# Changing a nanobody against a W2 domain-containing protein

Our target is a W2 domain-containing protein from Mortierellaceae.

Target sequence: MAREIKTRSKLLKRFVTTEKHQRALLGGFERAIVESKTLMQKAPLILKAFYDNDIVDEEVILKWGEKPTKKYVSRESAKDVRTRVEPFLRWLAEAEEDSDEDSDEE

Starting nanobody, numbered sequentially along the chain: QVQLVETGGGLVQAGGSLRLSCATSGFISGDDIMGWYRQAPGKERELVASIDSLDVTKYADSVKGRFTISRDNAKNTISLEMNSLKPDDTAVYYCNIRNIFNPRKNNWGQGTQVTVSS

Structure prediction before any mutation:
Amino acid sequence: MAREIKTRSKLLKRFVTTEKHQRALLGGFERAIVESKTLMQKAPLILKAFYDNDIVDEEVILKWGEKPTKKYVSRESAKDVRTRVEPFLRWLAEAEEDSDEDSDEE
Amino acid sequence: QVQLVETGGGLVQAGGSLRLSCATSGFISGDDIMGWYRQAPGKERELVASIDSLDVTKYADSVKGRFTISRDNAKNTISLEMNSLKPDDTAVYYCNIRNIFNPRKNNWGQGTQVTVSS
């Protein structure tokens, strides 16, 4: 799954264009990783792939991280997901403070 | 604490091949990067190849097309297949695991010598 995200990022960007679509993608991500211990372990990198390939905007990811809800999975599972990806969320917030990410990626 | 043990080094003629293996123990996080570094006498340690849990790889320009990194979670191993070896590839090769988001998590093996004779 994660390898497919990198390979198919241009196709995903065609279908995931609005903030509403991006939030729905993150909801599907929650359901997928809660059902798989293997995907849960990789969750921070999967989320980073969404960011690195411009599939989901930084602001959407950070807002999603702050607010576990029971829309897609149980509230307990939603909290577990945010706990697991917290190293990435912290890293993402710190990168914004230090530099413009568009400039630094070159 | 993750422990890393490299094997597979040795002496080989230029143009030859070697396969390095790194046995890993302890917990490997899904946000760790695994890699191979090398250090020739009098030189700084340099990245040779890395692979993450999503199988995204990076290679030093000097080894692209000749070396292949892979991992096997079932065997807890990280491998480096080295083809078309050159004398300039002579170095001690180290296995490494580090965390992408936490620079304090950084683990090294003891190294294995690779010597490429002309």

Every structure and outcome here is a computational prediction, and none comes from an assay.

## Trial 1: Ser53Gln and Leu54Tyr

My guess, from the prediction, is that Ser53Gln with Leu54Tyr greatly weakens binding compared with the starting design, our reference. Both positions lie in the binder's second binding loop, CDR2. Ser53 only grazes the target's Lys42 and Leu45, while Leu54 rests against both and against Ala2. The variant cannot be placed on the target with confidence. Larger side chains may crowd this spot, but we can't separate the two effects, and we keep neither change.

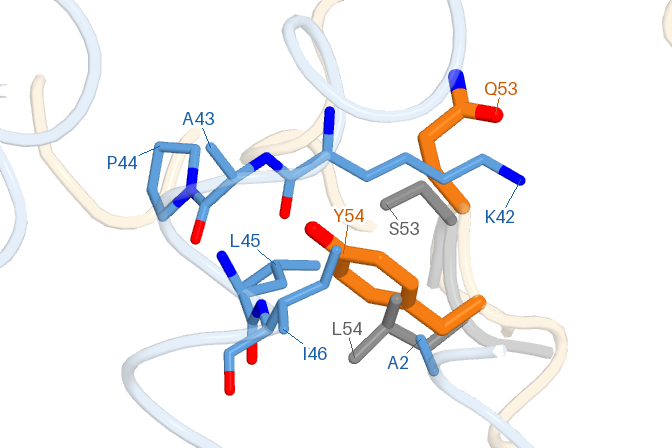
Ser53Gln and Leu54Tyr, overlaid on the reference pose near target Ala2, Lys42 and Leu45, with old side chains gray, new ones orange and target residues blue. Only one of the repeated predictions is pictured each time, with dashes for its possible hydrogen bonds; the text goes by what most predictions agree on, which may be fewer bonds.

## Trial 2: Ser53Thr and Phe101Val

Per the model, Ser53Thr with Phe101Val probably impairs recognition of the target severely. Consider where the binder's Phe101 sits: it reaches from CDR3 into a largely hydrophobic patch formed by the target's Pro44, Leu45, Lys48, Pro87, Phe88 and Trp91. Valine could cover much less of that surface, and no dependable pose emerges. Position 53 changes too, so the cause remains uncertain. The reference stands.

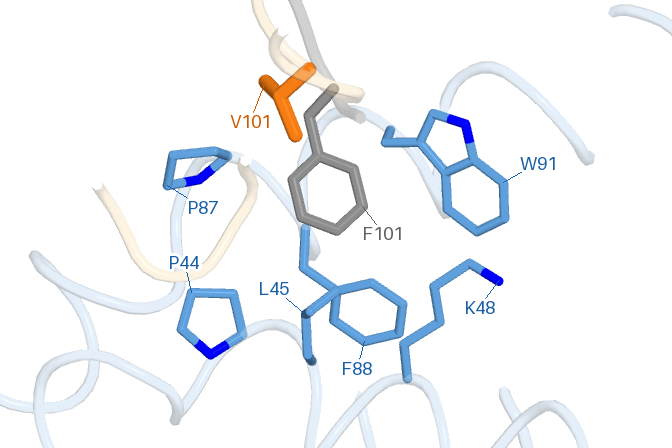
Phe101Val, overlaid on the reference pose among target Pro44, Leu45, Lys48, Pro87, Phe88 and Trp91.

## Trial 3: Asp31Val and Ser53Val

According to the structural model, Asp31Val with Ser53Val sharply decreases binding to the target. The binder's Asp31, in CDR1, lies against the target's Pro44 and forms a salt bridge with Arg84. Valine has no charge to offer that arginine, and at position 53 it replaces a hydroxyl with a branched hydrocarbon. Either could matter. The variant's placement is unresolved, and we discard the pair.

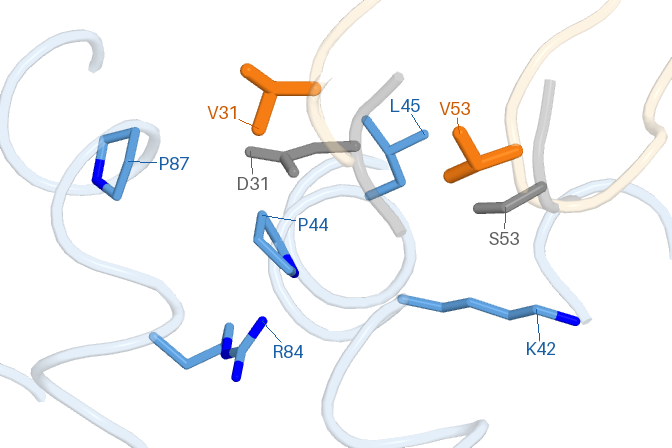
Asp31Val and Ser53Val, with target Lys42, Pro44, Leu45 and Arg84.

## Trial 4: Ser53Asp

The binder with Ser53Asp is predicted to underperform the reference. You might expect an acid to welcome the target's nearby Lys42, yet serine's light touch on Lys42 and Leu45 gives way to an uncertain pose. The binder already has Asp52 and Asp55 in this loop, so more negative charge may be awkward, though the contacts can't tell us. Serine stays.

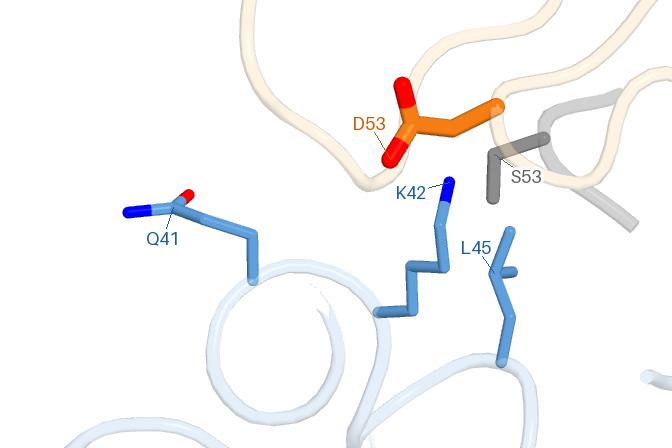
Ser53Asp, with target Gln41, Lys42 and Leu45.

## Trial 5: Leu54Gly

Predicted binding by the Leu54Gly variant trails that of the reference by a wide margin. Glycine removes the side chain that lies against the target's Ala2, Lys42 and Leu45, and it makes the backbone more flexible. No reliable arrangement of the complex remains. I infer that leucine's nonpolar bulk helps seat CDR2, and we retain it.

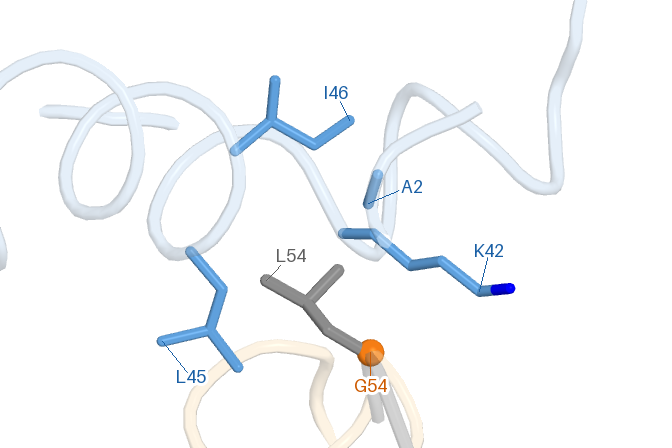
Leu54Gly, overlaid on the reference pose beside target Ala2, Lys42, Leu45 and Ile46.

## Trial 6: Ser53Asn and Phe101Pro

Here's my read on Ser53Asn with Phe101Pro: probably a large loss in predicted affinity. Asparagine puts an amide at the edge of the interface. Proline takes the aromatic ring away from the patch around the target's Phe88 and Trp91, and it constrains the CDR3 backbone. The model finds no convincing pose. I suspect the proline, but this pair can't establish that, and neither change is kept.

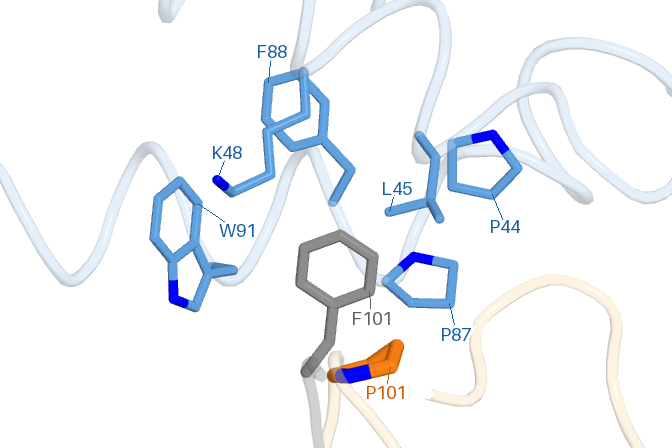
Phe101Pro, overlaid on the reference pose near target Pro44, Pro87, Phe88 and Trp91.

## Trial 7: Leu54Tyr

My guess, again from the prediction, is that Leu54Tyr alone weakens binding drastically. Leucine's fit against the target's Ala2, Lys42 and Leu45 gives way to no clear pose, so this change could account for trial 1 by itself. With both glycine and tyrosine faring badly, the site seems to need a particular size and shape. Leucine stays.

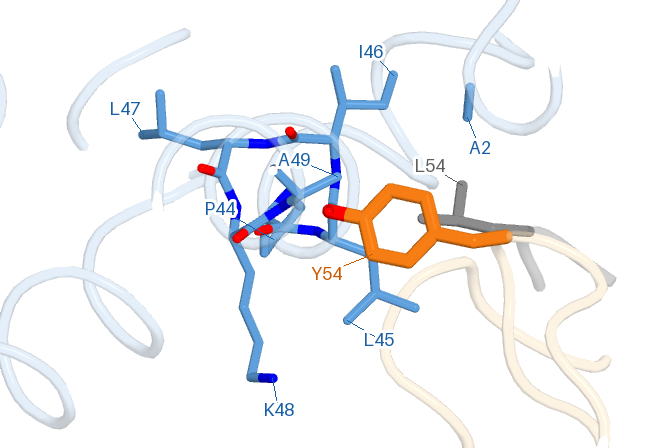
Leu54Tyr, overlaid on the reference pose near target Ala2, Pro44, Leu45 and Ile46.

## Trial 8: Ile100Val

Per the model, Ile100Val probably enhances recognition of the target. The binder's Ile100, in CDR3, leans on the target's Leu45. Valine keeps that contact and also meets Lys48, whose long hydrocarbon stem can pack against a nonpolar neighbour. Valine is one carbon smaller but still branches next to the backbone, which may let the loop settle more comfortably. This variant becomes the reference.

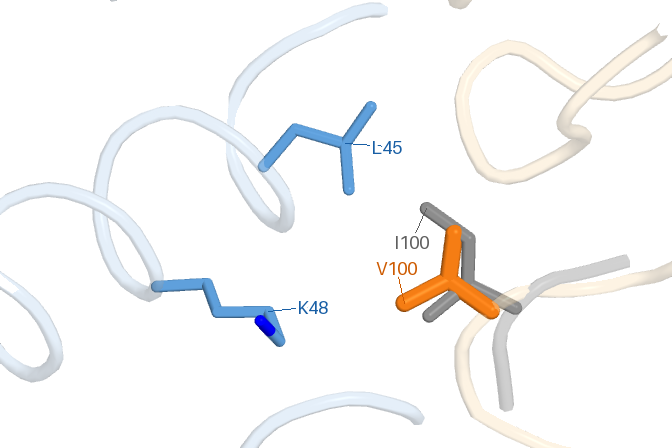
Ile100Val, with target Leu45 and Lys48.

## Trial 9: Leu54Ser

According to the structural model, Leu54Ser greatly decreases binding to the target. Serine is short and polar, so it is unlikely to replace leucine's packing against the target's Ala2, Lys42 and Leu45. The binder's position becomes uncertain, which fits a need for a medium-sized hydrophobic side chain here. We stay with the reference.

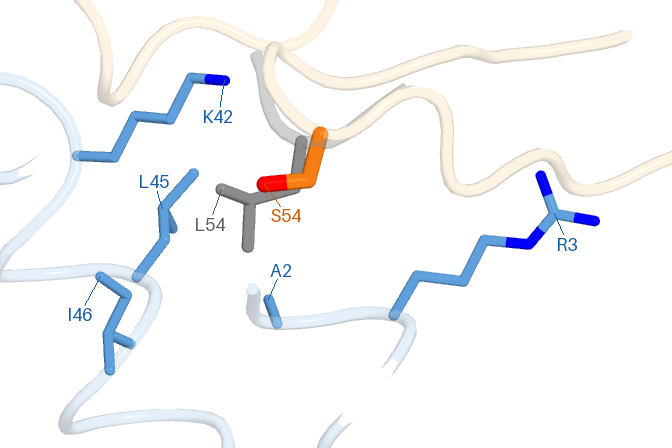
Leu54Ser, with target Ala2, Lys42, Leu45 and Ile46.

## Trial 10: Phe101Leu

The binder with Phe101Leu is expected to underperform the reference badly. Now we see a change at position 101 in isolation. Leucine is hydrophobic, but it lacks the broad, flat face that phenylalanine presents to the target's patch around Pro44, Phe88 and Trp91. No trustworthy pose is found. Hydrophobicity alone appears insufficient, so we keep the ring.

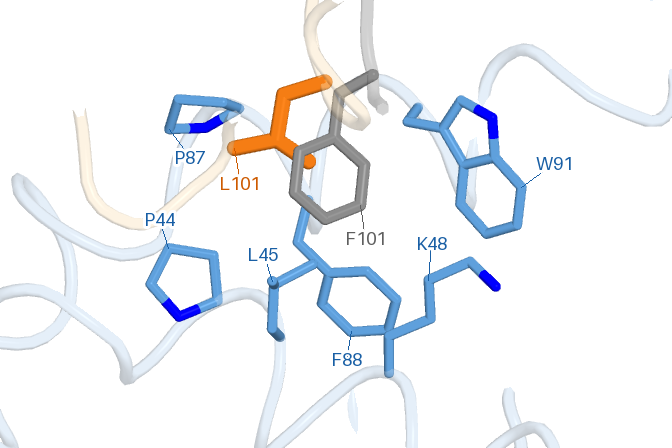
Phe101Leu, overlaid on the reference pose among target Pro44, Leu45, Phe88 and Trp91.

## Trial 11: Leu54Gln and Phe101Leu

Computed binding by the variant with Leu54Gln and Phe101Leu falls far behind that of the reference. Glutamine brings a polar amide to leucine's place beside the target's Ala2, Lys42 and Leu45, and the ring at position 101 is gone again. The complex has no well-defined pose. Since Phe101Leu does this alone, we learn only that glutamine doesn't rescue it. Both changes are dropped.

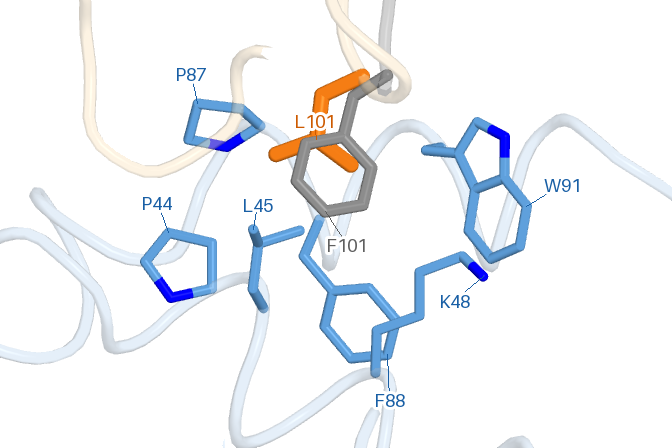
Phe101Leu, overlaid on the reference pose near target Lys48, Pro87, Phe88 and Trp91.

## Trial 12: Val100Leu

Here's my read on Val100Leu: probably a loss in predicted affinity. This time we have a pose to inspect. The binder's Val100 touches the target's Leu45 and Lys48, whereas leucine holds only Lys48. Leucine branches one carbon farther from the backbone, and that shape may steer its bulk away from Leu45. Valine stays.

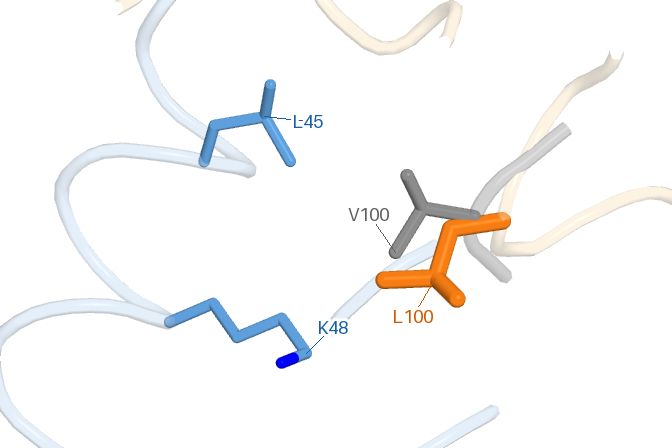
Val100Leu, with target Leu45 and Lys48.

## Trial 13: Phe101Tyr

My guess, going by the model, is that Phe101Tyr weakens binding severely. We add only a hydroxyl to the ring, yet the fit among the target's Pro44, Leu45, Lys48, Pro87, Phe88 and Trp91 is no longer predicted with confidence. The patch may lack room for that group, or a hydrogen-bond partner for it. We keep phenylalanine.

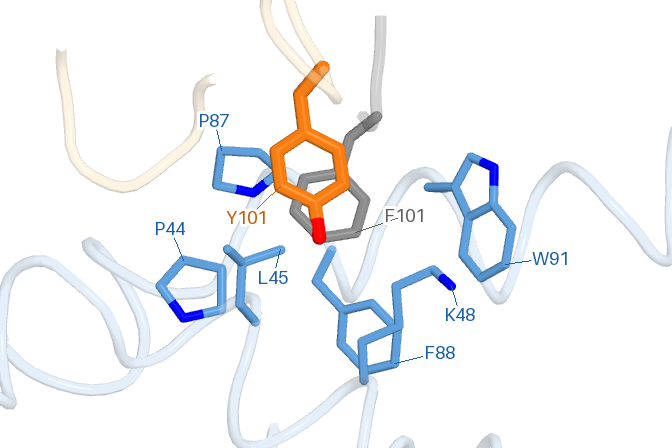
Phe101Tyr, overlaid on the reference pose among target Pro44, Leu45, Lys48, Pro87, Phe88 and Trp91.

## Trial 14: Gly30Asp

Per the model, Gly30Asp probably improves recognition of the target. The binder's Gly30, in CDR1, only brushes the target's Gln41, Leu45 and Arg84. Aspartate packs against Gln41 and forms a salt bridge with Lys42, although the binder's Leu54 loses its packing on Ala2. An acid plausibly suits this polar, positively charged edge. We carry Asp30 forward with Val100 as the new reference.

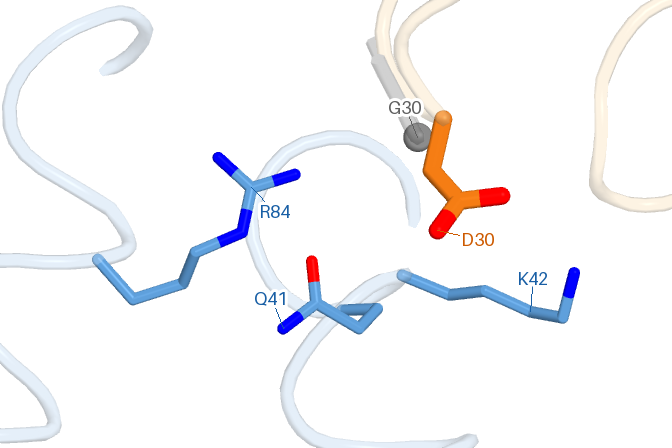
Gly30Asp, with target Gln41, Lys42 and Arg84.

## Trial 15: Ile33Ala and Ser53Asn

According to the structural model, Ile33Ala with Ser53Asn increases binding to the target. The contacts don't explain why. The binder's position 33, in CDR1, makes no consistent target contact before or after. Ser53, in the current reference, has a backbone hydrogen bond to the target's Lys42, while Asn53 merely skims Lys42 and Leu45. The binder's Asp31 also loses its packing on Pro44.

Perhaps the loops rearrange favorably, but neither change can claim the credit alone. Asparagine is at least tolerated in this setting, which adds to my suspicion of the proline in trial 6. Both changes join the reference.

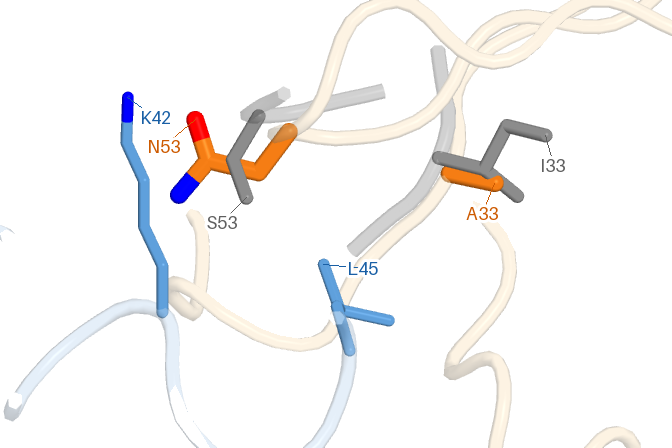
Ile33Ala and Ser53Asn, with target Lys42 and Leu45.

## Trial 16: Asp30Gly and Val100Ile

The binder with Asp30Gly and Val100Ile, both returns to the starting residues, is predicted to underperform the reference. Asp30 here packs on the target's Gln41, without its earlier salt bridge, and glycine leaves only glancing contacts with Gln41, Leu45 and Arg84. Elsewhere, the binder's Asp31 regains Pro44 and Asn53 packs on Lys42, so added contacts need not mean a better design.

Notice that Ile100 now touches both Leu45 and Lys48, just as valine does. Reaching Lys48 is therefore unlikely to be the whole explanation for trial 8. We can't divide the loss between the two changes, and we keep Asp30 and Val100.

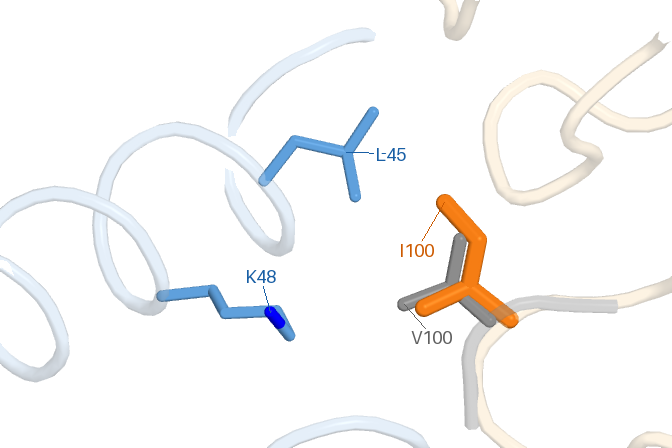
Val100Ile, with target Leu45 and Lys48.

## Trial 17: Phe101Gly

Modelled binding by the Phe101Gly variant trails that of the reference by a long way. With no side chain, this position has nothing to lay against the target's patch around Pro44, Phe88 and Trp91, and the binder finds no reliable seat. Together with leucine and tyrosine, this suggests a close match to phenylalanine's shape and nonpolar surface. The reference is unchanged.

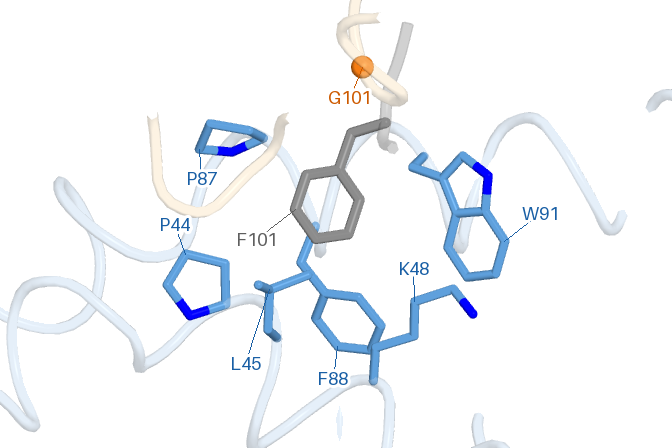
Phe101Gly, overlaid on the reference pose among target Pro44, Leu45, Phe88 and Trp91.

## What this target wants from a binder

The best design comes from trial 15 and carries Gly30Asp, Ile33Ala, Ser53Asn and Ile100Val. It is predicted to bind far better than the starting nanobody, with a confidently modelled interface.

Final sequence: QVQLVETGGGLVQAGGSLRLSCATSGFISDDDAMGWYRQAPGKERELVASIDNLDVTKYADSVKGRFTISRDNAKNTISLEMNSLKPDDTAVYYCNIRNVFNPRKNNWGQGTQVTVSS

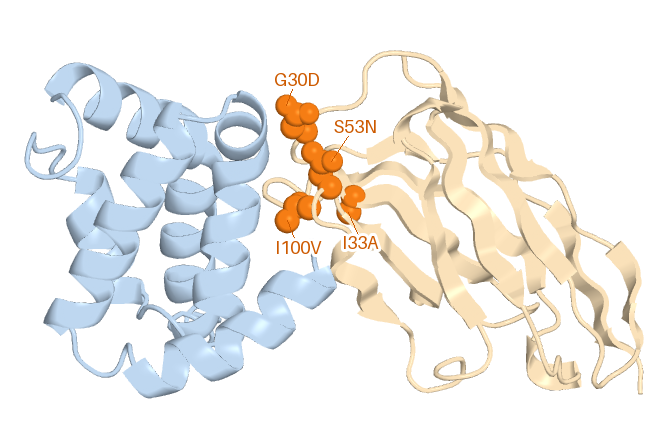
The whole final complex, with the target pale blue, the binder pale orange and the side chains that differ from the start as orange spheres.

The predictions favor two hydrophobic anchors on the binder. Phe101 covers the patch between the target's Pro44, Leu45 and Lys48 on one side and Pro87, Phe88 and Trp91 on the other. Leu54, in the final model, packs on the target's Met1, Lys42, Leu45 and Ile46, and its backbone hydrogen-bonds to that of Ala2. In support, the predictions prefer compact valine at binder position 100, against Leu45 and Lys48.

At the polar edge, they favor the binder's Asp30 against the target's Gln41. They are also consistent with keeping Asp31 paired with Arg84, though it is never changed alone. Ala33 and Asn53 are supported only as a pair. The binder's Asp52 rests on Leu45, its Val56 rests on Ala2, and its Lys58 sits near the like-charged Lys48, but none of these three is tested.

What the predictions advise against is aspartate at binder position 53, leucine at 100 and, above all, disturbing the anchors. Every replacement tried at 54 or 101, whether smaller, larger or more polar, comes with a large predicted loss in binding.